Interviewer: The target is the preprotein translocase subunit SecB: MDFDKDKYKKLIKDVKIMNILLKELKIDDVKLPNKDNEDVQVELTYKCENFNSVNDIIEFYPLFNISVLKNKDVFVNIEFTLRAIYEIEDLKSYDQVYIAEFIDRNIPVNVWPYAREIISSLTTRIGYPALVIDPFKRS

The starting binder is a nanobody: QVQLVESGGGLVQPGGRLRLSCAASGFTGTVKYMQWYRQSPGTERELVAAILTPGGNTDYGDSVKGRFTISRDNAKTTVYLEMNSLKPEDTATYYCSAVKYGEDYWGRGTQVTVSS

A model of the two together, with the target as the first chain:
């Protein structure tokens, strides 16, 4: 039952990203930006807790929530879910530990550029300076 | 200071019940895959049960199917093993295990003894 690092490397070598799509998007509590942005805080949360699979196709649903706050006032909240579609060759041959590792290690790395672009684009469209999130960090 | 701490072991008569707990602490993020193993002296460790949080998928060793149930709490920090209809052959040290970022983590074990 030990995690086989070589088997995981094979999974990663053979995996294909089929598509990364926007599944759901919600923008709430939009207030106009003001000149005093010195105390603005940005909170980002990320989680990926669900997947579905059929044969060698597996879909994950990463969820992003980002809020811009000042003194407990929410100036904007953006929440969106992506649909990340992969083909994993011989998916049934992988014990569930490998799927758990894929969710932790690979999904965020693959979807972060999409989230960065979406967040930057949306903040600009609602009158804010483009918000650029940091790279994904294991935390 | 990553830790897995088992508890709930003890002496029980055949046909009895026990509930083991495994508390996980010090991990960064949620541990999605957790397992119970057991080992008797002179034998290799054998899988008892495993749980994958996404989808709620569980797996069981053949010798415990229908008698043991793995579950976890809503805070996702504790995993349980409900052991029913215990038999003398269930006597073993029970270990909690997790895999995170390619690393194996093990608790110190808790003793379960099933004897008349």

How does it sit?

Designer: It has no reliably modelled position on SecB. All structures and binding effects here are predictions and may be mistaken. Numbering runs sequentially along each chain, without an antibody scheme, and substitutions are always in the binder.

Interviewer: What does Tyr33Trp/Asp104Leu do, in CDR1 and CDR3?

Designer: It ranks lower. The binder still finds no convincing placement, so contacts cannot explain why. The start remains the working design.

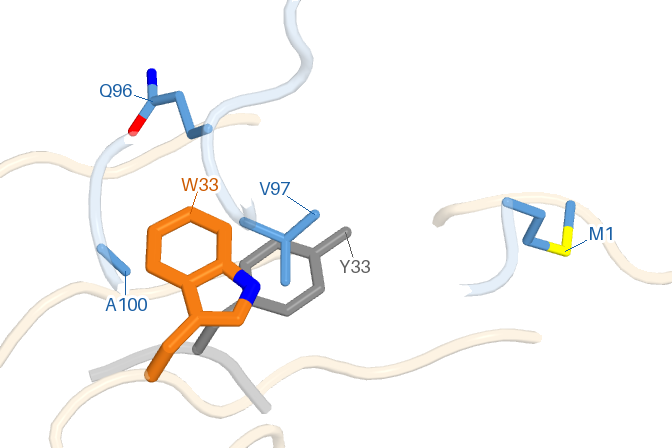
Tyr33Trp near target Met1, Gln96, Val97 and Ala100, with the old side chain gray, the new one orange and target residues blue. Each close-up shows one of several predicted models, with close polar atoms joined by dashes; only those that persist from model to model count as bonds in the text.

Interviewer: And Lys32Leu/Val99Phe, in the same loops?

Designer: Predicted binding is greatly improved, and this becomes the working design. A defined interface appears: Leu32 rests on the target's helical Ala100, Ile103 and Asp104, while Phe99 meets target Met1, Phe3, Val97 and Glu101. Both plausibly cover nonpolar surface, though this mutant cannot separate their contributions.

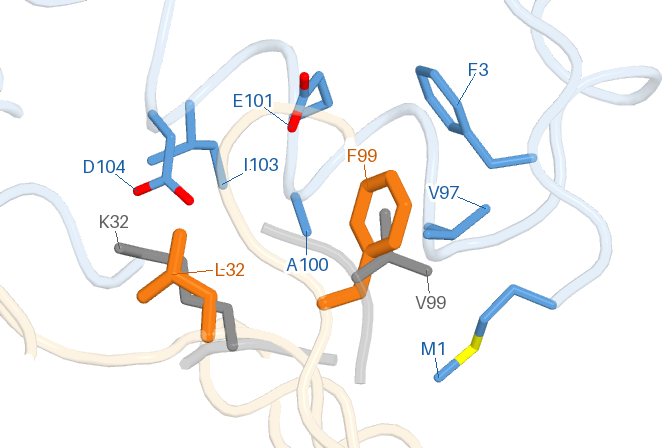
Lys32Leu and Val99Phe with target Met1, Phe3, Val97, Ala100, Glu101, Ile103 and Asp104.

Interviewer: What about Asp104Glu in CDR3?

Designer: Predicted binding is essentially unchanged, so Asp stays. Either acid lies against target Met1, and the extra methylene finds no new partner.

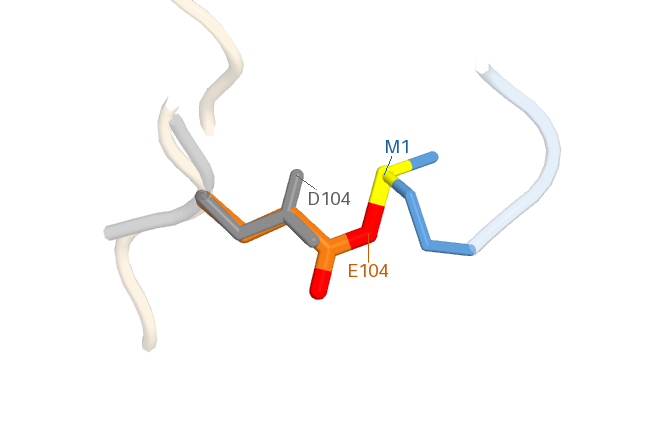
Asp104Glu beside target Met1.

Interviewer: How does Leu52Met/Gly55Ser in CDR2 fare when combined with Asp104Phe?

Designer: Computed binding goes up, and all three enter the working design. Met52 keeps leucine's contacts with target Gln96, Ile99 and Ala100 but loses Phe51. Gly55 only grazed target Glu49, and Ser55 has no lasting partner. Phe104 reaches beyond target Met1 to Asp2 and Val97.

Elsewhere, binder Tyr37 gains a hydrogen bond to the target Met1 backbone and binder Thr30 settles against target Glu49, while binder Leu32, Gln35 and Asn57 each lose a contact. Trading an acid for a ring near nonpolar residues may help, but no substitution can be credited alone.

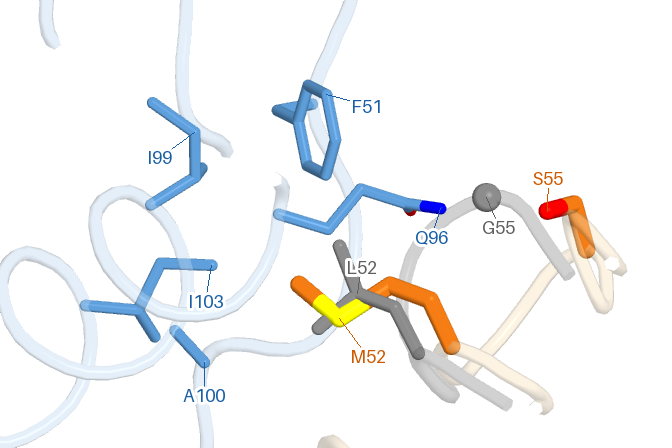
Leu52Met and Gly55Ser with target Phe51, Gln96, Ile99, Ala100 and Ile103.

Interviewer: What happens with Pro54Arg in CDR2?

Designer: It is predicted to be neutral and is not kept. Proline touches target Glu49 and Asn50; arginine forms a salt bridge with Glu49 but gives up Asn50. An exposed ion pair may barely repay the cost of displacing water.

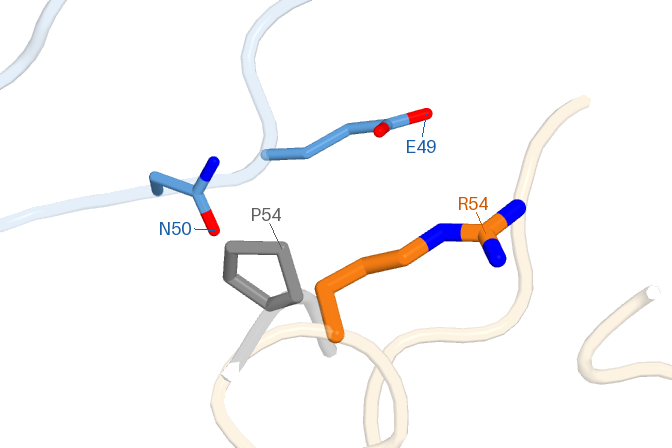
Pro54Arg with target Glu49 and Asn50.

Interviewer: And Leu32Pro/Pro54Val/Phe99Val, across all three CDRs?

Designer: That ranks far lower, with no dependable binding position. It removes the leucine on target Ala100 and Ile103, the proline by target Glu49 and Asn50, and the ring on target Phe3, Val97 and Glu101. Lost nonpolar packing is a likely cause, and Pro32 may also distort CDR1.

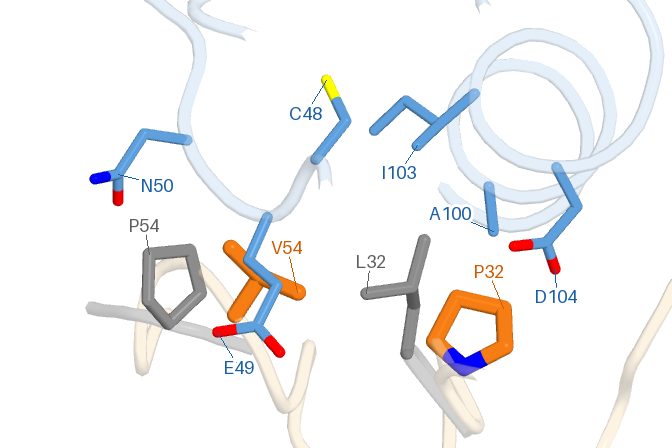
Leu32Pro and Pro54Val, laid onto the working design's pose, with target Cys48, Glu49, Asn50, Ala100, Ile103 and Asp104.

Interviewer: What of Thr53Tyr in CDR2 with Lys100His/Gly102Trp in CDR3?

Designer: Computed binding goes down sharply, and the placement becomes uncertain. In the working design, Thr53 only brushes target Glu49, Lys100 forms a salt bridge with target Asp104, and the Gly102 backbone hydrogen-bonds to target Glu101. Mostly uncharged histidine would be a poor ion-pair partner, and tryptophan may crowd the loop, but the blame cannot be apportioned.

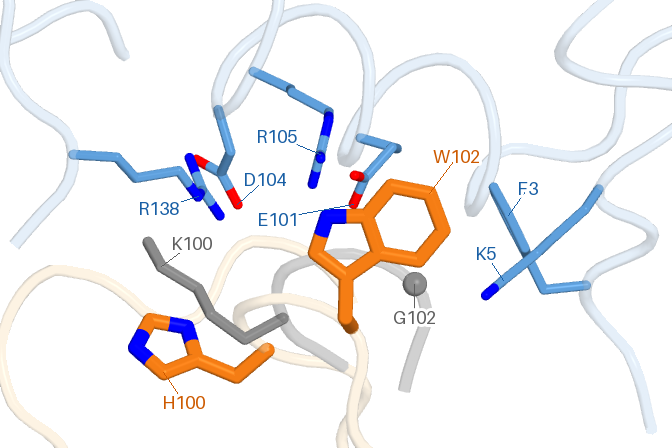
Lys100His and Gly102Trp with target Phe3, Lys5, Glu101, Asp104, Arg105 and Arg138.

Interviewer: How about Thr28Val in CDR1?

Designer: It ranks about the same, so Thr stays. These similarly shaped side chains both touch target Ser139, suggesting the hydroxyl matters little.

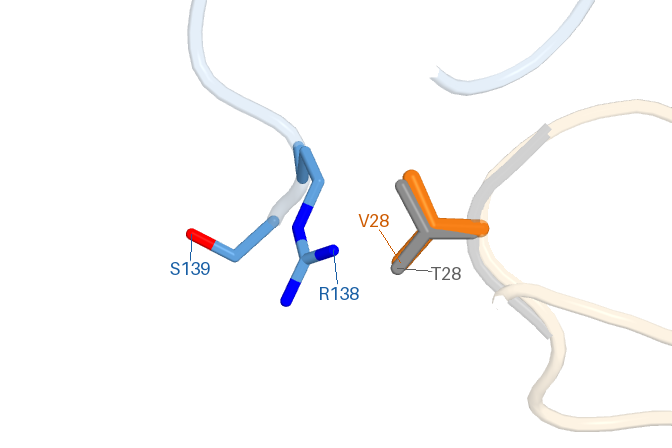
Thr28Val with target Arg138 and Ser139.

Interviewer: What does Phe99Val do by itself?

Designer: It is predicted to weaken binding greatly. The ring spans target Phe3, Val97 and Glu101, whereas valine reaches only Val97. Binder Phe104 shifts from target Val97 to Phe3, and binder Met52 picks up target Phe51, without making up the loss. This isolates Phe99 as important, probably because valine is too short to fill that space.

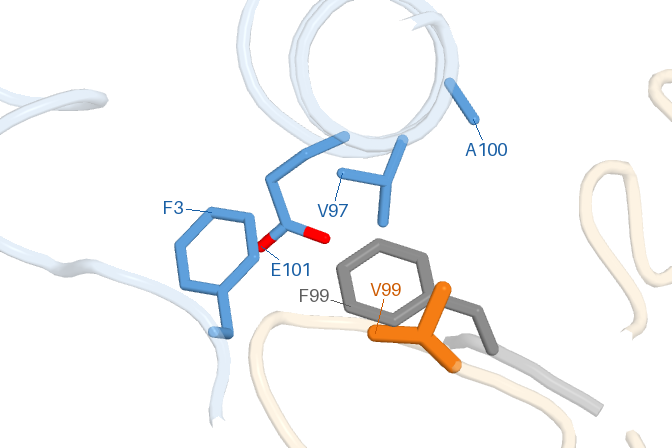
Phe99Val with target Phe3, Val97, Ala100 and Glu101.

Interviewer: And Leu32Ser/Tyr33Val, neighbours in CDR1?

Designer: Predicted binding is much reduced. Ser32 swaps packing on target Ala100 and Ile103 for a hydrogen bond to target Asp104. Tyr33 covers target Met1, Gln96 and Val97, but valine keeps only Val97. Binder Thr30 also loses its hydrogen bond to target Glu49, although binder Ser55 gains a backbone bond there. The new polar contacts apparently cannot compensate for shrinking both side chains.

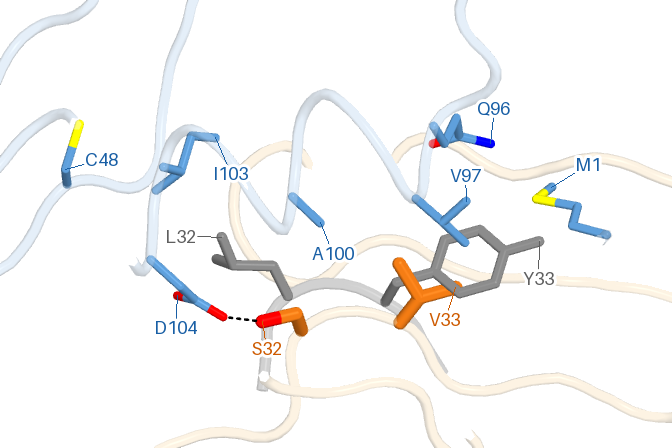
Leu32Ser and Tyr33Val with target Met1, Cys48, Gln96, Val97, Ala100, Ile103 and Asp104.

Interviewer: What comes of Tyr33Gln/Gly102Lys?

Designer: The pair is predicted to be strongly deleterious, leaving no trustworthy pose. Glutamine lacks the flat ring that lies over target Val97. Lysine might hinder the backbone's approach to target Glu101, or be repelled by target Lys5 and Arg105. Either substitution could be responsible.

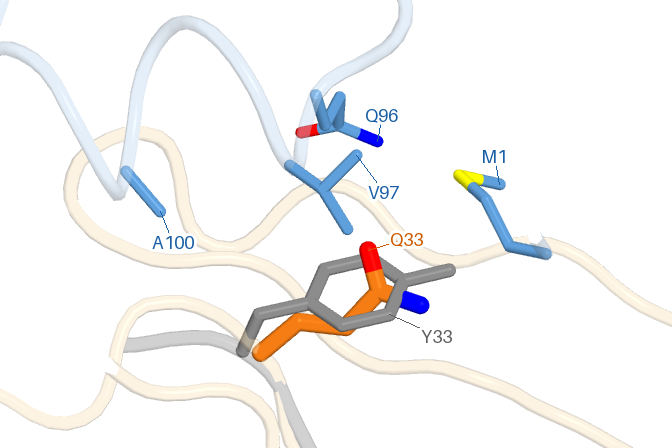
Tyr33Gln, laid onto the working design's pose, with target Met1, Gln96, Val97 and Ala100.

Interviewer: And Thr53Tyr/Phe99Leu/Gly102Pro?

Designer: This mutant ranks far lower and has no settled placement. Leucine offers target Phe3 and Val97 less surface than the ring does, and proline lacks the backbone NH that glycine can offer target Glu101. Tyr53 adds bulk where there was little contact. Every Gly102 replacement comes with other substitutions, so a need for glycine remains an inference.

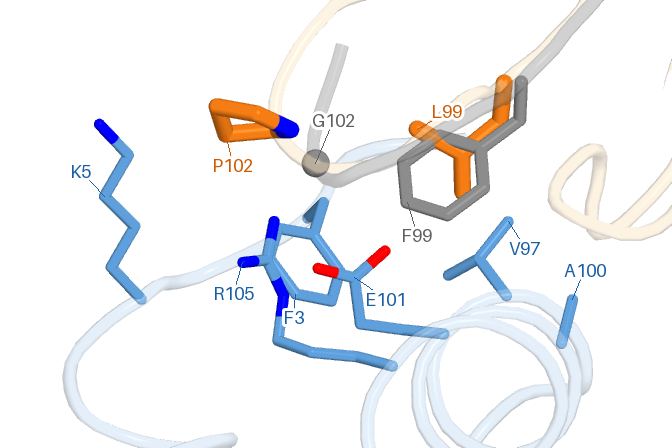
Phe99Leu and Gly102Pro, laid onto the working design's pose, with target Phe3, Lys5, Val97, Ala100, Glu101 and Arg105.

Interviewer: What about Leu32Tyr?

Designer: Computed binding holds about level, and Leu stays. Tyrosine keeps target Ala100 and Ile103, adds packing on target Cys48 and Asp104, and hydrogen-bonds to the Cys48 backbone. The extra contacts bring no evident gain, suggesting leucine already covers what matters.

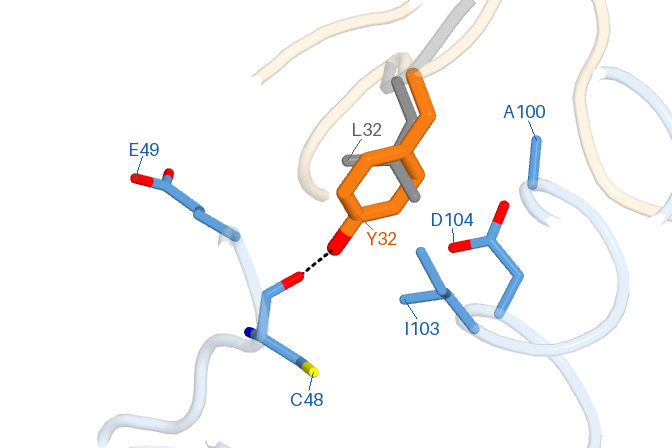
Leu32Tyr with target Cys48, Glu49, Ala100, Ile103 and Asp104.

Interviewer: How does Pro54Ile fare?

Designer: It is predicted to strengthen binding and joins the working design. Isoleucine keeps target Glu49 and trades Asn50 for Phe51, on a target strand. Binder Met52 also reaches Phe51, binder Asn57 regains target Gln96, and binder Gln35 hydrogen-bonds to target Asp2. Meanwhile binder Tyr37 loses its bond to target Met1, and binder Phe104 leaves target Asp2 and Val97. Covering Phe51, which neither proline nor arginine does here, probably accounts for the gain.

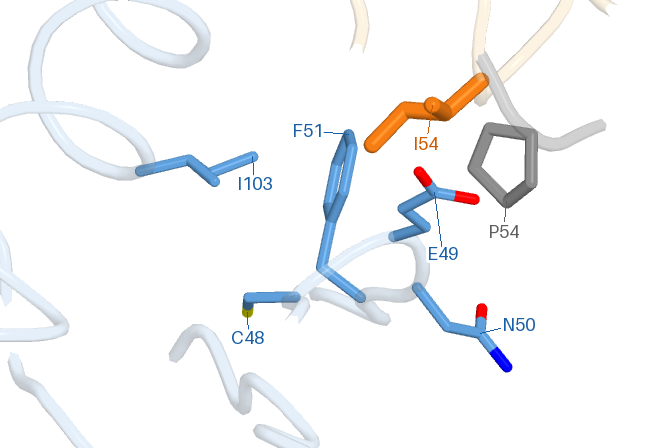
Pro54Ile with target Cys48, Glu49, Asn50, Phe51 and Ile103.

Interviewer: And Thr28Ser/Thr30Lys in CDR1?

Designer: Predicted binding is about unchanged, so neither is kept. Ser28 still touches target Ser139 and adds a hydrogen bond to its backbone. Lys30 merely leans on target Glu49, where threonine made a hydrogen bond, and binder framework Lys76 loses its salt bridge to that glutamate. Gains and losses may cancel.

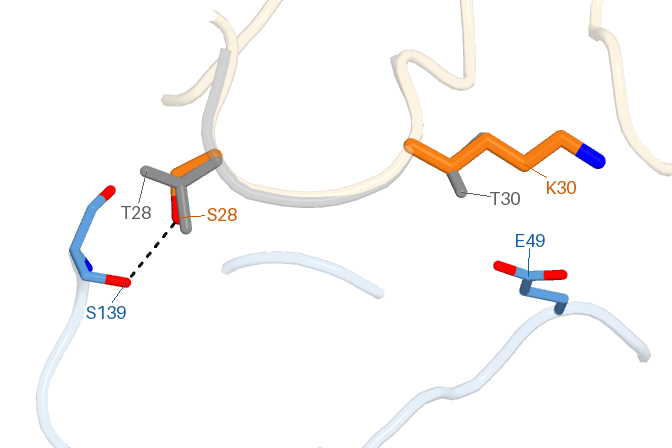
Thr28Ser and Thr30Lys with target Glu49 and Ser139.

Interviewer: Which design is best overall?

Designer: The one carrying Lys32Leu/Leu52Met/Pro54Ile/Gly55Ser/Val99Phe/Asp104Phe. It ranks far higher than the start and has a confidently modelled interface.

Its sequence is: QVQLVESGGGLVQPGGRLRLSCAASGFTGTVLYMQWYRQSPGTERELVAAIMTISGNTDYGDSVKGRFTISRDNAKTTVYLEMNSLKPEDTATYYCSAFKYGEFYWGRGTQVTVSS

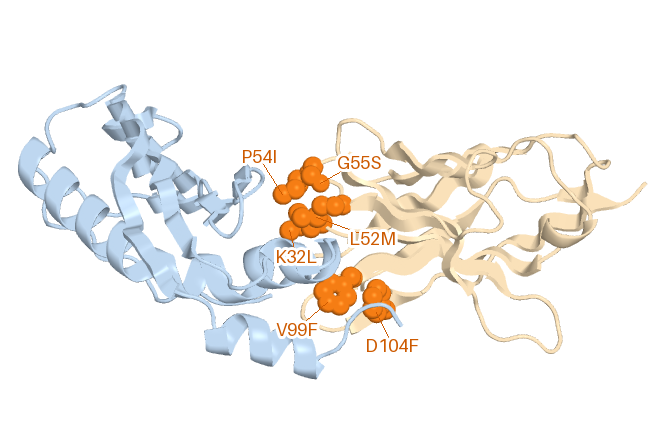
The final complex, with the target pale blue, the binder pale orange and side chains that differ from the start as orange spheres.

Interviewer: So what does this target want from a binder?

Designer: The predictions favor nonpolar cover of its helical stretch from Gln96 to Arg105, together with nearby Phe3 and Phe51. The clearest case is binder Phe99, over target Phe3 and Val97. They also favor Ile54 against target Phe51, and leucine or tyrosine at binder position 32 over target Ala100 and Ile103. Binder Tyr33, Met52 and Phe104 extend that cover, though their individual worth is less certain.

Around this core, the best design pairs binder Lys100 with target Asp104, the backbones of binder Tyr101 and Gly102 with target Glu101, and binder Thr30 and Lys76 with target Glu49. An added salt bridge or hydrogen bond at the rim brings no clear predicted benefit. Avoid shrinking binder Phe99 and, more tentatively, shrinking positions 32 and 33 or replacing Gly102.